# Shaping a minibinder against dynein light chain roadblock-type 2

The target is dynein light chain roadblock-type 2 from Caligus, a member of a family of small subunits of the dynein motor.

Target sequence: MMLVEEMEEKFNRIVSHTRNEDVLGGLIIDEEGSVIKSSLDNKLTETYADFLAELVGSARKLFKNIEDDVTFLRYSTKKFNVMIALDKNFLFIVLTSSYIVASN

The site is a broad, largely hydrophobic surface of helices and strands, bordered by charged side chains. The binder, an 85-residue miniprotein, meets it with two helices and a pair of strands.

Starting binder sequence: RRRRRRRRRRRRRRASLEDAIRRYGQRVVNRALDRFEELMRRYVAQMREPPPPQSDGEVVIEIYVERPGSDEVRVVRLRLRLRRR

This is the structural model for those sequences.
Amino acid sequence: MMLVEEMEEKFNRIVSHTRNEDVLGGLIIDEEGSVIKSSLDNKLTETYADFLAELVGSARKLFKNIEDDVTFLRYSTKKFNVMIALDKNFLFIVLTSSYIVASN
Amino acid sequence: RRRRRRRRRRRRRRASLEDAIRRYGQRVVNRALDRFEELMRRYVAQMREPPPPQSDGEVVIEIYVERPGSDEVRVVRLRLRLRRR
């Protein structure tokens, strides 16, 4: 059994252990795009929740007929690296800043 | 299409971990968190940095795909063009 507070602590630990120095935060959404937990500011949370739910839905459609599971997705823009871990019911998203990553 | 046609503004689509536990059960939520921890540790530690977009208006998306019953992971790379203006 795990209390809600223990689950929140696990969320924070996973985000902090992503190993990127410029972690902006993490986000969990359900398959409808509802925000379950976020350590991102409200503007980033709202912007990315809808967009990434749609992106993951599209990616899953590409593999629907061949029984493969999409388990992880990532991409980079000039400003952000986006990493998405997928589960049946939830998405876990971490955003980091791309600018510092280019320096290492 | 339904998402493009007329999305309601979802200003209050906040749920919580409590709501997720109620809807899916504590075991399902717990397993998802454990799965997320495993996946992040596995792929972030191995994969330092995806390549930058090859040109303005393009993004490369890496999709990690696993077949049930197999230990092998495949990475599919998609190049998407974004509108210029």
């Amino acid at each position: 059994m795990m209390l809600v507070e223990e689950m929140e602590e696990k969320f924070n630990r996973i985000v902090s252990h992503t190993r990127n120095e410029d972690v902006l935060g993490g986000l969990i959404i359900d398959e409808e795009g509802s925000v379950i937990k976020s350590s991102l500011d409200n503007k980033l949370t709202e912007t990315y929740a809808d967009f990434l739910a749609e992106l993951v839905g599209s990616a899953r459609k590409l593999f629907k007929n061949i029984e493969d599971d999409v388990t992880f997705l990532r991409y980079s823009t000039k400003k952000f690296n986006v990493m998405i871990a997928l589960d049946k019911n939830f998405l876990f998203i971490v955003l980091t800043s791309s600018y510092i990553v280019a320096s290492n | 299409r339904r998402r493009r046609r007329r999305r309601r503004r979802r200003r209050r689509r906040r749920a919580s971990l409590e709501d997720a536990i109620r809807r899916y059960g504590q075991r399902v939520v717990n397993r998802a968190l454990d799965r997320f921890e495993e996946l992040m540790r596995r792929y972030v530690a191995q994969m330092r940095e995806p390549p930058p977009p090859q040109s303005d208006g393009e993004v490369v998306i890496e999709i990690y795909v696993e077949r049930p019953g197999s230990d092998e992971v495949r990475v599919v790379r998609l190049r998407l063009r974004l509108r210029r203006r």

Every structure and outcome described here comes from computation, with nothing measured experimentally. Each trial is compared with the baseline, the best design so far. Target residues are always identified as such; all others belong to the binder.

## Trial 1

Arg14Thr and Glu49Lys, both in loops, are predicted to be neutral. Arg14 has no stable partner, and threonine only grazes target Val35. Lys49 forms a hydrogen bond to target Arg74, but through its backbone, so the contact makes no use of the reversed charge. The starting design remains the baseline.

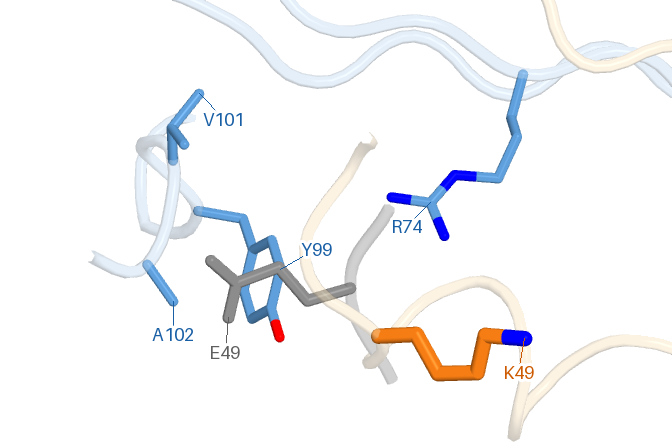
Glu49Lys near target Arg74, with the old side chain in gray, the new one in orange and target residues in blue. In every panel, a dashed line is a polar contact in that particular model; the text follows the consensus of the predictions, so the two can differ.

## Trial 2

Computed binding goes down sharply with Glu62Asn, Val65Met, Arg67Phe and Leu78Ser. In the first strand, Asn62 keeps the backbone pairing with target Arg74 but cannot form glutamate's salt bridge. Met65 stays against target Phe63 while trading target Asp68 for Ile66. Positions 67 and 78 lose contacts that were already faint. Removing Leu78 might destabilize the binder's second strand, but no single cause can be identified, and the set is discarded.

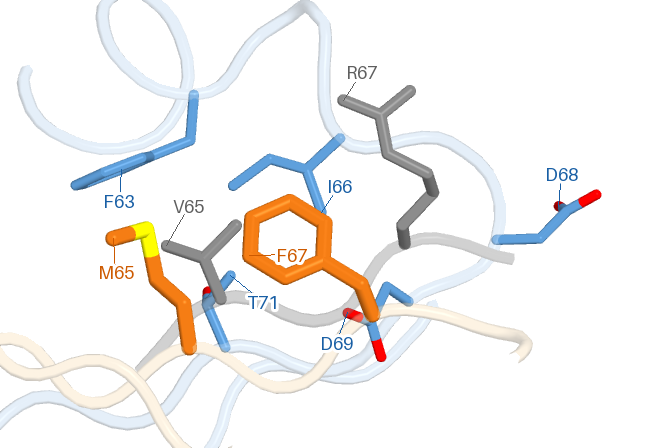
Val65Met and Arg67Phe with target Phe63, Ile66, Asp68, Asp69 and Thr71.

## Trial 3

Arg14Trp, Met40Gly, Arg74His and Val76Ile are disfavored by the calculation. Met40 reaches from the second helix into a hydrophobic patch that includes target Ile14, Phe72, Phe92 and Val94. Glycine leaves that patch uncovered and is also a poor helix former. His74 gives up a salt bridge to target Asp68, Ile76 keeps its contact with target Phe63, and the pose shifts. New packing of Trp14 against target Val35 and Asn42 apparently cannot compensate, so the baseline stands.

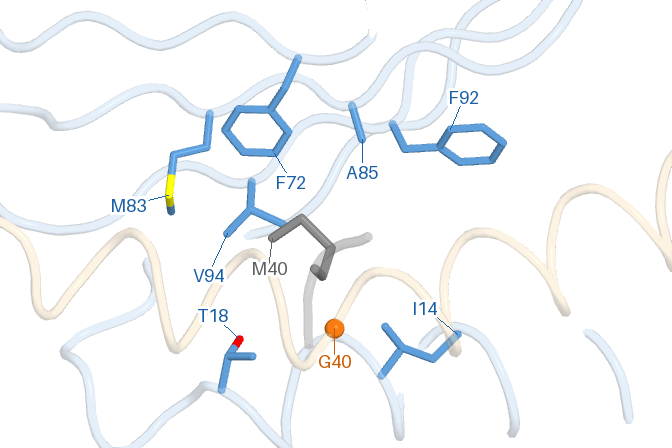
Met40Gly amid target Ile14, Phe72, Met83, Phe92 and Val94.

## Trial 4

Leu17Arg with Leu33Tyr leaves computed binding about the same. In the first helix, Arg17 gives up leucine's packing on target Met7 and Ile36. It gains a salt bridge to target Glu8 but approaches the like charge of target Lys37, effects that may cancel. In the second helix, Tyr33 retains target Met7 and exchanges target Lys10 for Ile28 and Lys37. Neither replacement is retained.

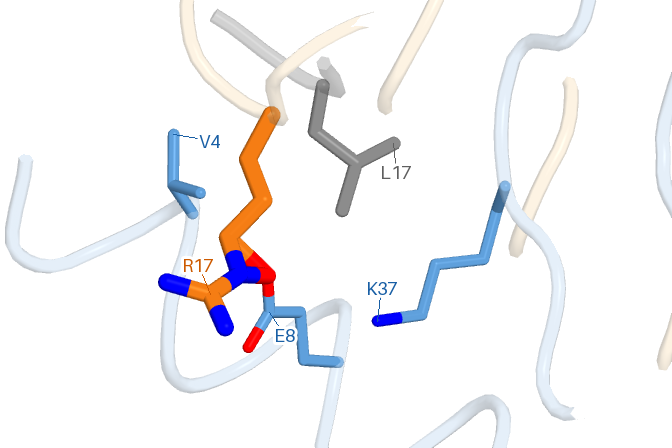
Leu17Arg with target Val4, Glu8 and Lys37, the old binder superimposed on the new pose.

## Trial 5

The calculation is indifferent to the loop replacements Arg10Glu and Glu49Ile. Position 10 has no lasting target contact with either charge. Ile49 makes a backbone hydrogen bond to target Arg74, as lysine did, suggesting that the side chain there matters little. The baseline is unchanged.

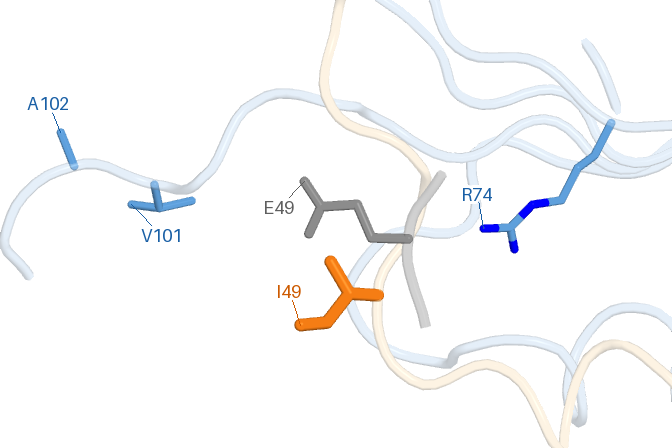
Glu49Ile near target Arg74, Val101 and Ala102.

## Trial 6

Leu17Ile, Leu33Phe, Glu37Asp and Ile61Leu together are expected to enhance affinity. Phe33 keeps leucine's contacts with target Met7 and Lys10 and extends to target Phe11 and Ile28, plausibly filling this hydrophobic region more completely. Ile17 exchanges target Ile36 for Val4. The shorter Asp37 loses the salt bridge to target Arg13 but stays against target Ile14, and Leu61 preserves the strand's packing on target Leu55, Leu73 and Tyr75.

Elsewhere, Arg12 gains a salt bridge to target Asp50. The contributions cannot be separated, and all four replacements enter the new baseline.

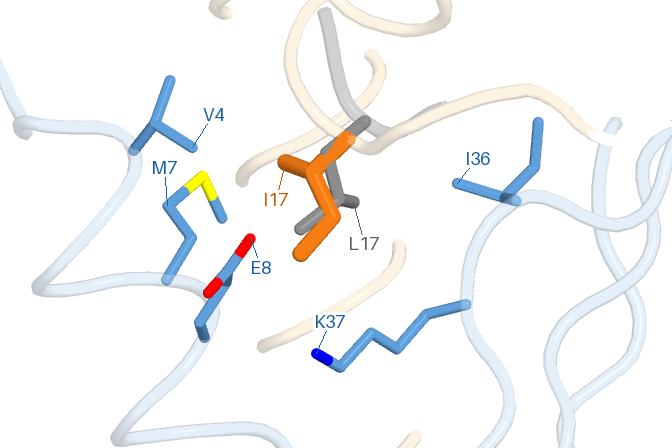
Leu17Ile among target Val4, Met7, Glu8, Ile36 and Lys37.

## Trial 7

Arg12Pro, Ser16Gly, Met47Pro and Arg67Lys, all in loops, make no clear difference to computed binding. Pro12 abandons arginine's packing and its salt bridge to target Asp50, Pro47 leaves target Met83, and Lys67 loses a salt bridge to target Asp68. Gly16 is as peripheral as serine. New backbone pairing between Ile17 and target Ile36 may offset these losses, or the loop contacts may be worth little. The set is not adopted.

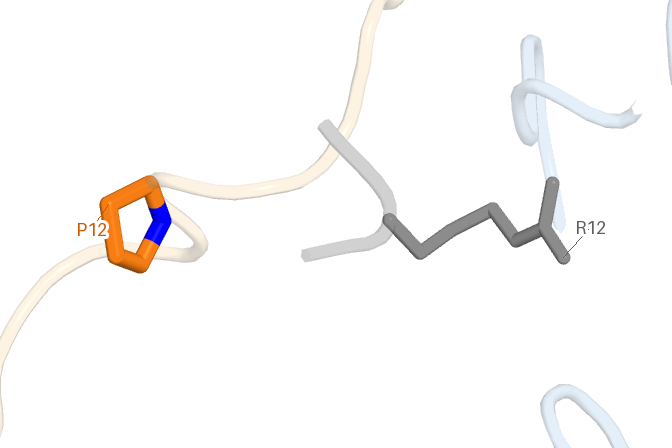
Arg12Pro, with the old binder superimposed on the new pose and no target residue near enough to show.

## Trial 8

Arg13His, Val29Leu, Asp37Ser and Met40Val are predicted to be deleterious. Val40 still touches target Ile14 but falls short of target Phe72, Phe92 and Val94. Together with the glycine variant, this suggests that position 40 needs a long side chain. His13 loses backbone pairing with target Val35, while Ser37 stays on target Ile14 and Leu29 adds target Ile36. The baseline is kept.

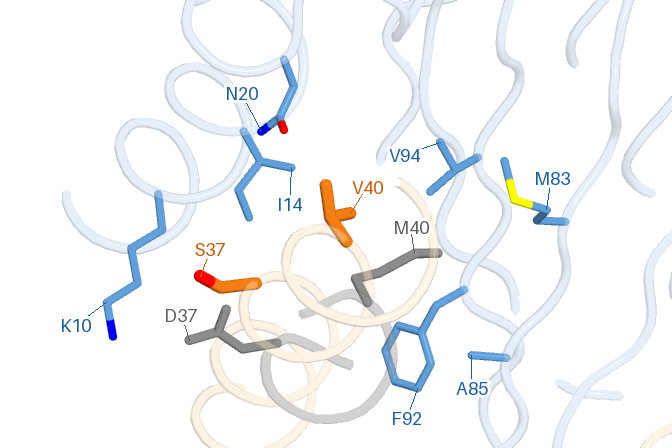
Met40Val and Asp37Ser with target Lys10, Ile14, Met83, Phe92 and Val94.

## Trial 9

The combination of Arg14Leu, Arg35Phe, Asp37Leu and Tyr64Met is expected to reduce affinity. Met64 maintains the strand's backbone pairing and its contact with target Phe72, but lacks the ring's packing against target Arg74. Phe35 rests on target Asp87 and cannot donate arginine's hydrogen bond to the backbone of target Leu86. Leu14 loses target Thr45, whereas Leu37 adds target Lys10. Greasier side chains seem poor substitutes at these partly polar positions, and none is kept.

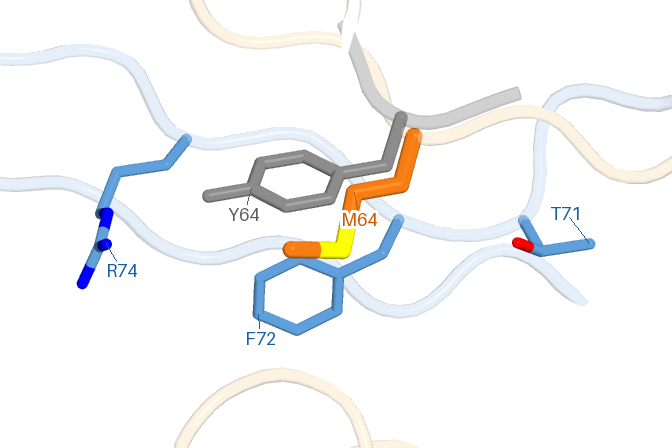
Tyr64Met beside target Thr71, Phe72 and Arg74.

## Trial 10

With Ala32Ile, Asp34Glu, Val44Glu and Met47Lys, computed binding goes down. Extending Asp34 to glutamate preserves its charge yet loses the salt bridge to target Lys10, a reminder that ion pairs depend on geometry. Glu44 gives up valine's packing on target Thr18, and the bulkier Ile32 trades target Asp87 for Phe92. Lys47 leaves target Met83 for a salt bridge to target Asp22, apparently too little compensation. The baseline stays.

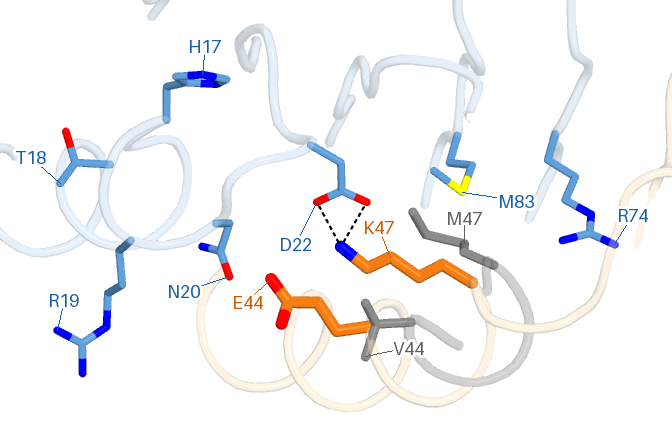
Met47Lys and Val44Glu near target Thr18, Asn20, Asp22 and Met83.

## Trial 11

Phe36Ala with Arg67Lys is favored by the calculation. In the second helix, Phe36 lies across target Ala85, Leu86, Asp87, Phe90, Leu91 and Phe92, whereas alanine touches just target Ile14 and Phe92. Meanwhile Ala32 reaches target Phe92 and Asn30 gains a hydrogen bond to target Lys10. One interpretation is that removing the ring lets the helix settle more comfortably.

Lys67 again loses the salt bridge to target Asp68. Its presence in the neutral seventh trial points toward Ala36 as the source of the gain, without isolating it. Both replacements pass into the baseline.

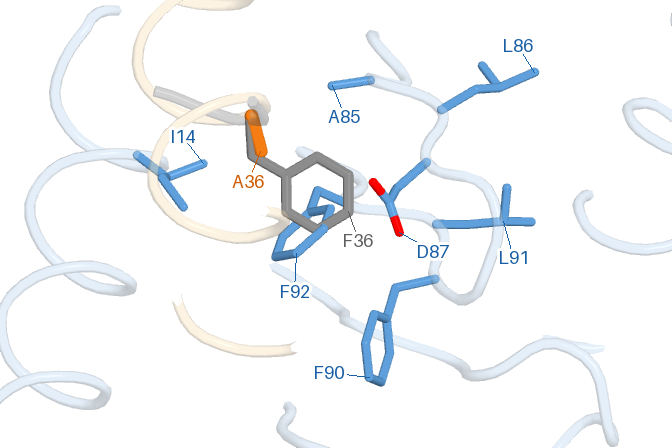
Phe36Ala with target Ile14, Ala85, Leu86, Asp87, Phe90, Leu91 and Phe92.

## Trial 12

Arg23Pro, Ala32Leu, Pro53Thr and Asp56Tyr are strongly disfavored. Pro23 removes a salt bridge to target Glu32 and may distort the first helix, since proline lacks a backbone hydrogen-bond donor. Tyr56 forfeits the salt bridge to target Lys78. Leu32, although larger than alanine, loses target Phe92; as with isoleucine, extra bulk may fit poorly here. Thr53 gains contact with target Thr77, but the set is rejected.

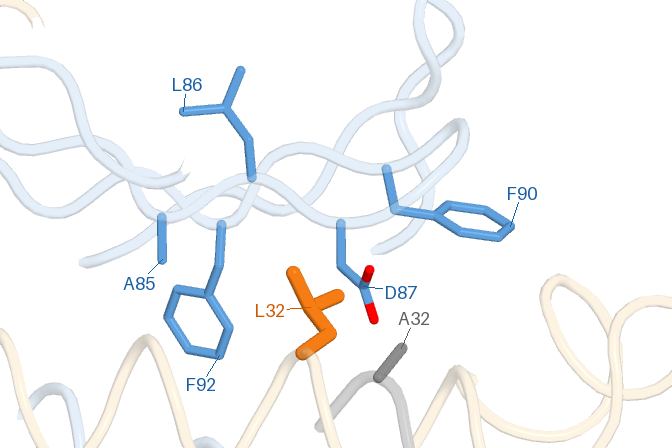
Ala32Leu facing target Asp87, Phe90 and Phe92.

## Trial 13

Glu62Asp and Val65Leu, both in the first strand, are predicted to be neutral. Asp62 keeps the backbone pairing with target Arg74 while losing the salt bridge, and Leu65 adds target Val70 to valine's contacts. The two may balance. The result also suggests that losing this ion pair does not alone explain the steep decline in the second trial. The baseline is unaltered.

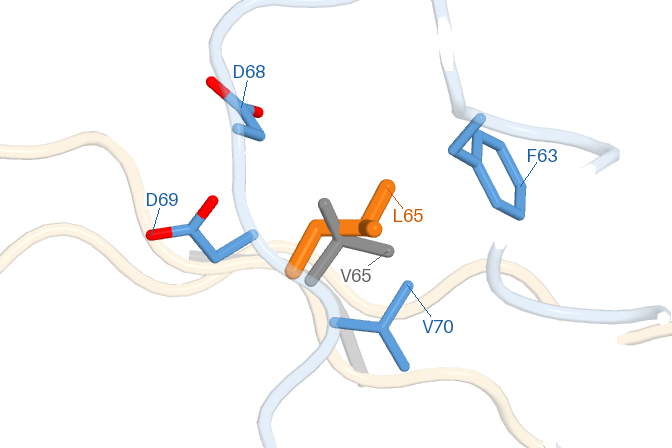
Val65Leu against target Phe63, Asp68, Asp69 and Val70.

## Trial 14

The loop replacements Ser16Ala and Leu82Tyr lower computed binding. Ala16 packs against target Ile36, which serine only brushes. Tyr82, however, has no stable contact where leucine sat against target Phe51 and Tyr75, perhaps because the larger, more polar ring fits poorly. Arg13 also loses its backbone pairing with target Val35. Both replacements are dropped.

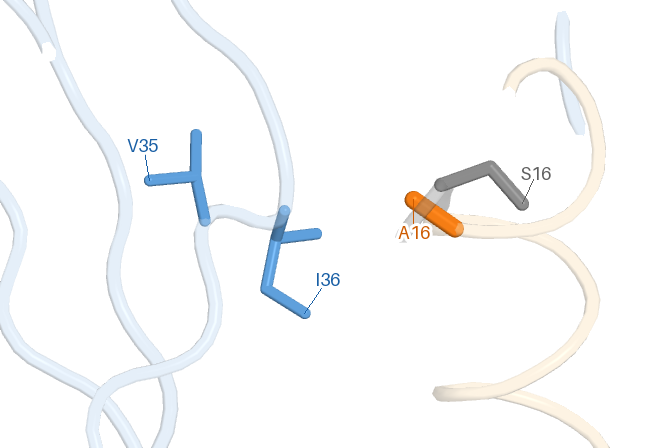
Ser16Ala next to target Val35 and Ile36.

## Trial 15

Phe33Val with Val44Asn, both in the second helix, is expected to reduce affinity. Val33 no longer reaches target Phe11 and Ile28, the contacts that phenylalanine introduced. Asn44 forms a hydrogen bond to the backbone of target His17 and stays on target Thr18, but, like glutamate earlier, it puts a polar group where valine packed. Lost hydrophobic burial is a reasonable explanation, and the baseline holds.

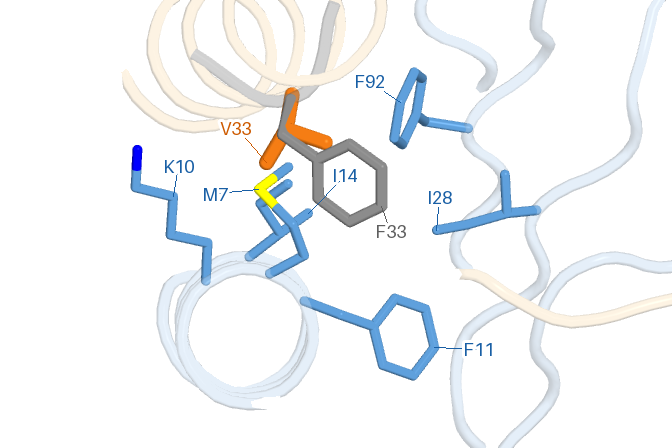
Phe33Val among target Met7, Lys10, Phe11, Ile14, Ile28 and Phe92.

## Trial 16

Asp37Glu and Tyr64Gln prove deleterious in the calculation. Glu37 restores the original salt bridge to target Arg13 but loses aspartate's hydrogen bonds to target His17. Gln64 adds hydrogen bonding to target Thr71 while, like methionine, losing the packing on target Arg74. The new polar contacts seem worth less than those they displace, though either replacement could be responsible. Neither is carried forward.

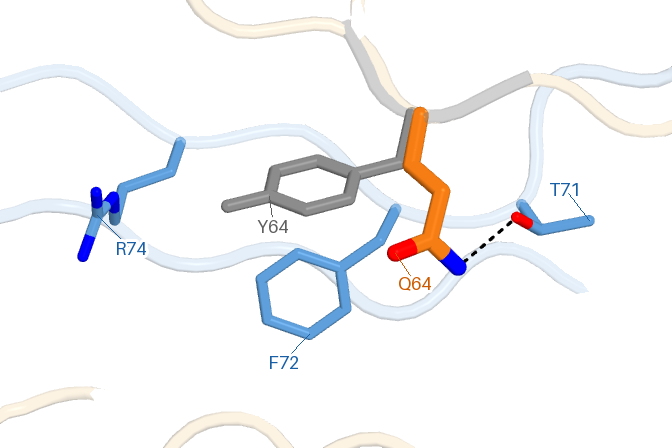
Tyr64Gln alongside target Thr71, Phe72 and Arg74.

## Trial 17

Computed binding holds steady with Arg12Pro and Gln26Pro. Pro12 packs against target Glu46 and Ala49 but gives up arginine's salt bridge to target Asp50 and hydrogen bond to target Gly33, again suggesting that these are dispensable. Pro26 retains only a glancing contact with target Leu3; its place near the start of the second helix may explain why proline is tolerated. The baseline remains.

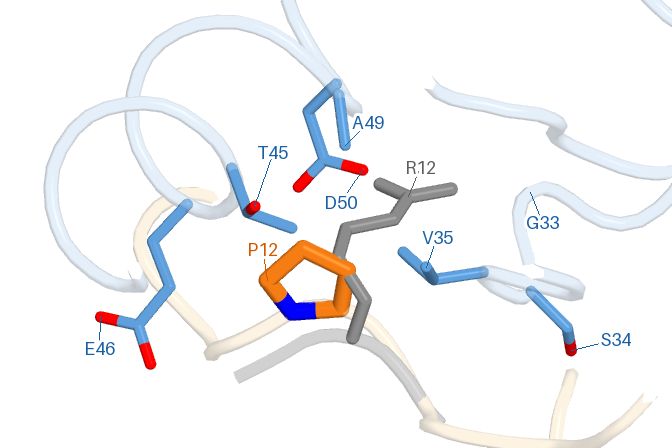
Arg12Pro near target Gly33, Val35, Glu46, Ala49 and Asp50.

## The resulting design

The best design overall is that of trial 11, carrying Leu17Ile, Leu33Phe, Phe36Ala, Glu37Asp, Ile61Leu and Arg67Lys. It is predicted to bind better than the starting design, with a confidently modelled interface.

Final binder sequence: RRRRRRRRRRRRRRASIEDAIRRYGQRVVNRAFDRADELMRRYVAQMREPPPPQSDGEVVLEIYVEKPGSDEVRVVRLRLRLRRR

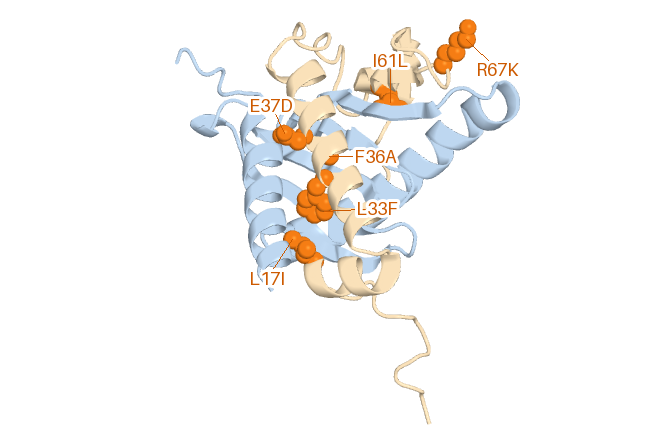
The final complex, with the target in pale blue, the binder in pale orange and side chains that differ from the start as orange spheres.

## What this target wants from a binder

The predictions favor a second helix whose side chains match the space available, although every trial combines replacements and individual preferences remain inferences. Phenylalanine at 33 reaches target Phe11 and Ile28, and a long methionine at 40 reaches target Phe72 and Val94. Small alanines suit 32 and 36, beside target Phe92, and nonpolar valine suits 44. Aspartates at 34 and 37 engage target Lys10 and His17, respectively. In the first helix, Ile17 covers target Val4 and Met7.

The other anchor in the models is the first strand, paired through its backbone with the target strand from Asp69 to Arg74. Aliphatic side chains at 61, 63 and 65 cover target Leu55, Leu73 and Phe63, with tyrosine favored at 64 and leucine at 82 in the loop beyond the second strand.

The calculations argue against shortening 33 or 40, enlarging 32, making 44 polar, or combining proline at 23 with loss of Asp56. Loop positions 10, 12 and 49 appear tolerant, and an added salt bridge or a broader set of contacts does not by itself bring stronger predicted binding.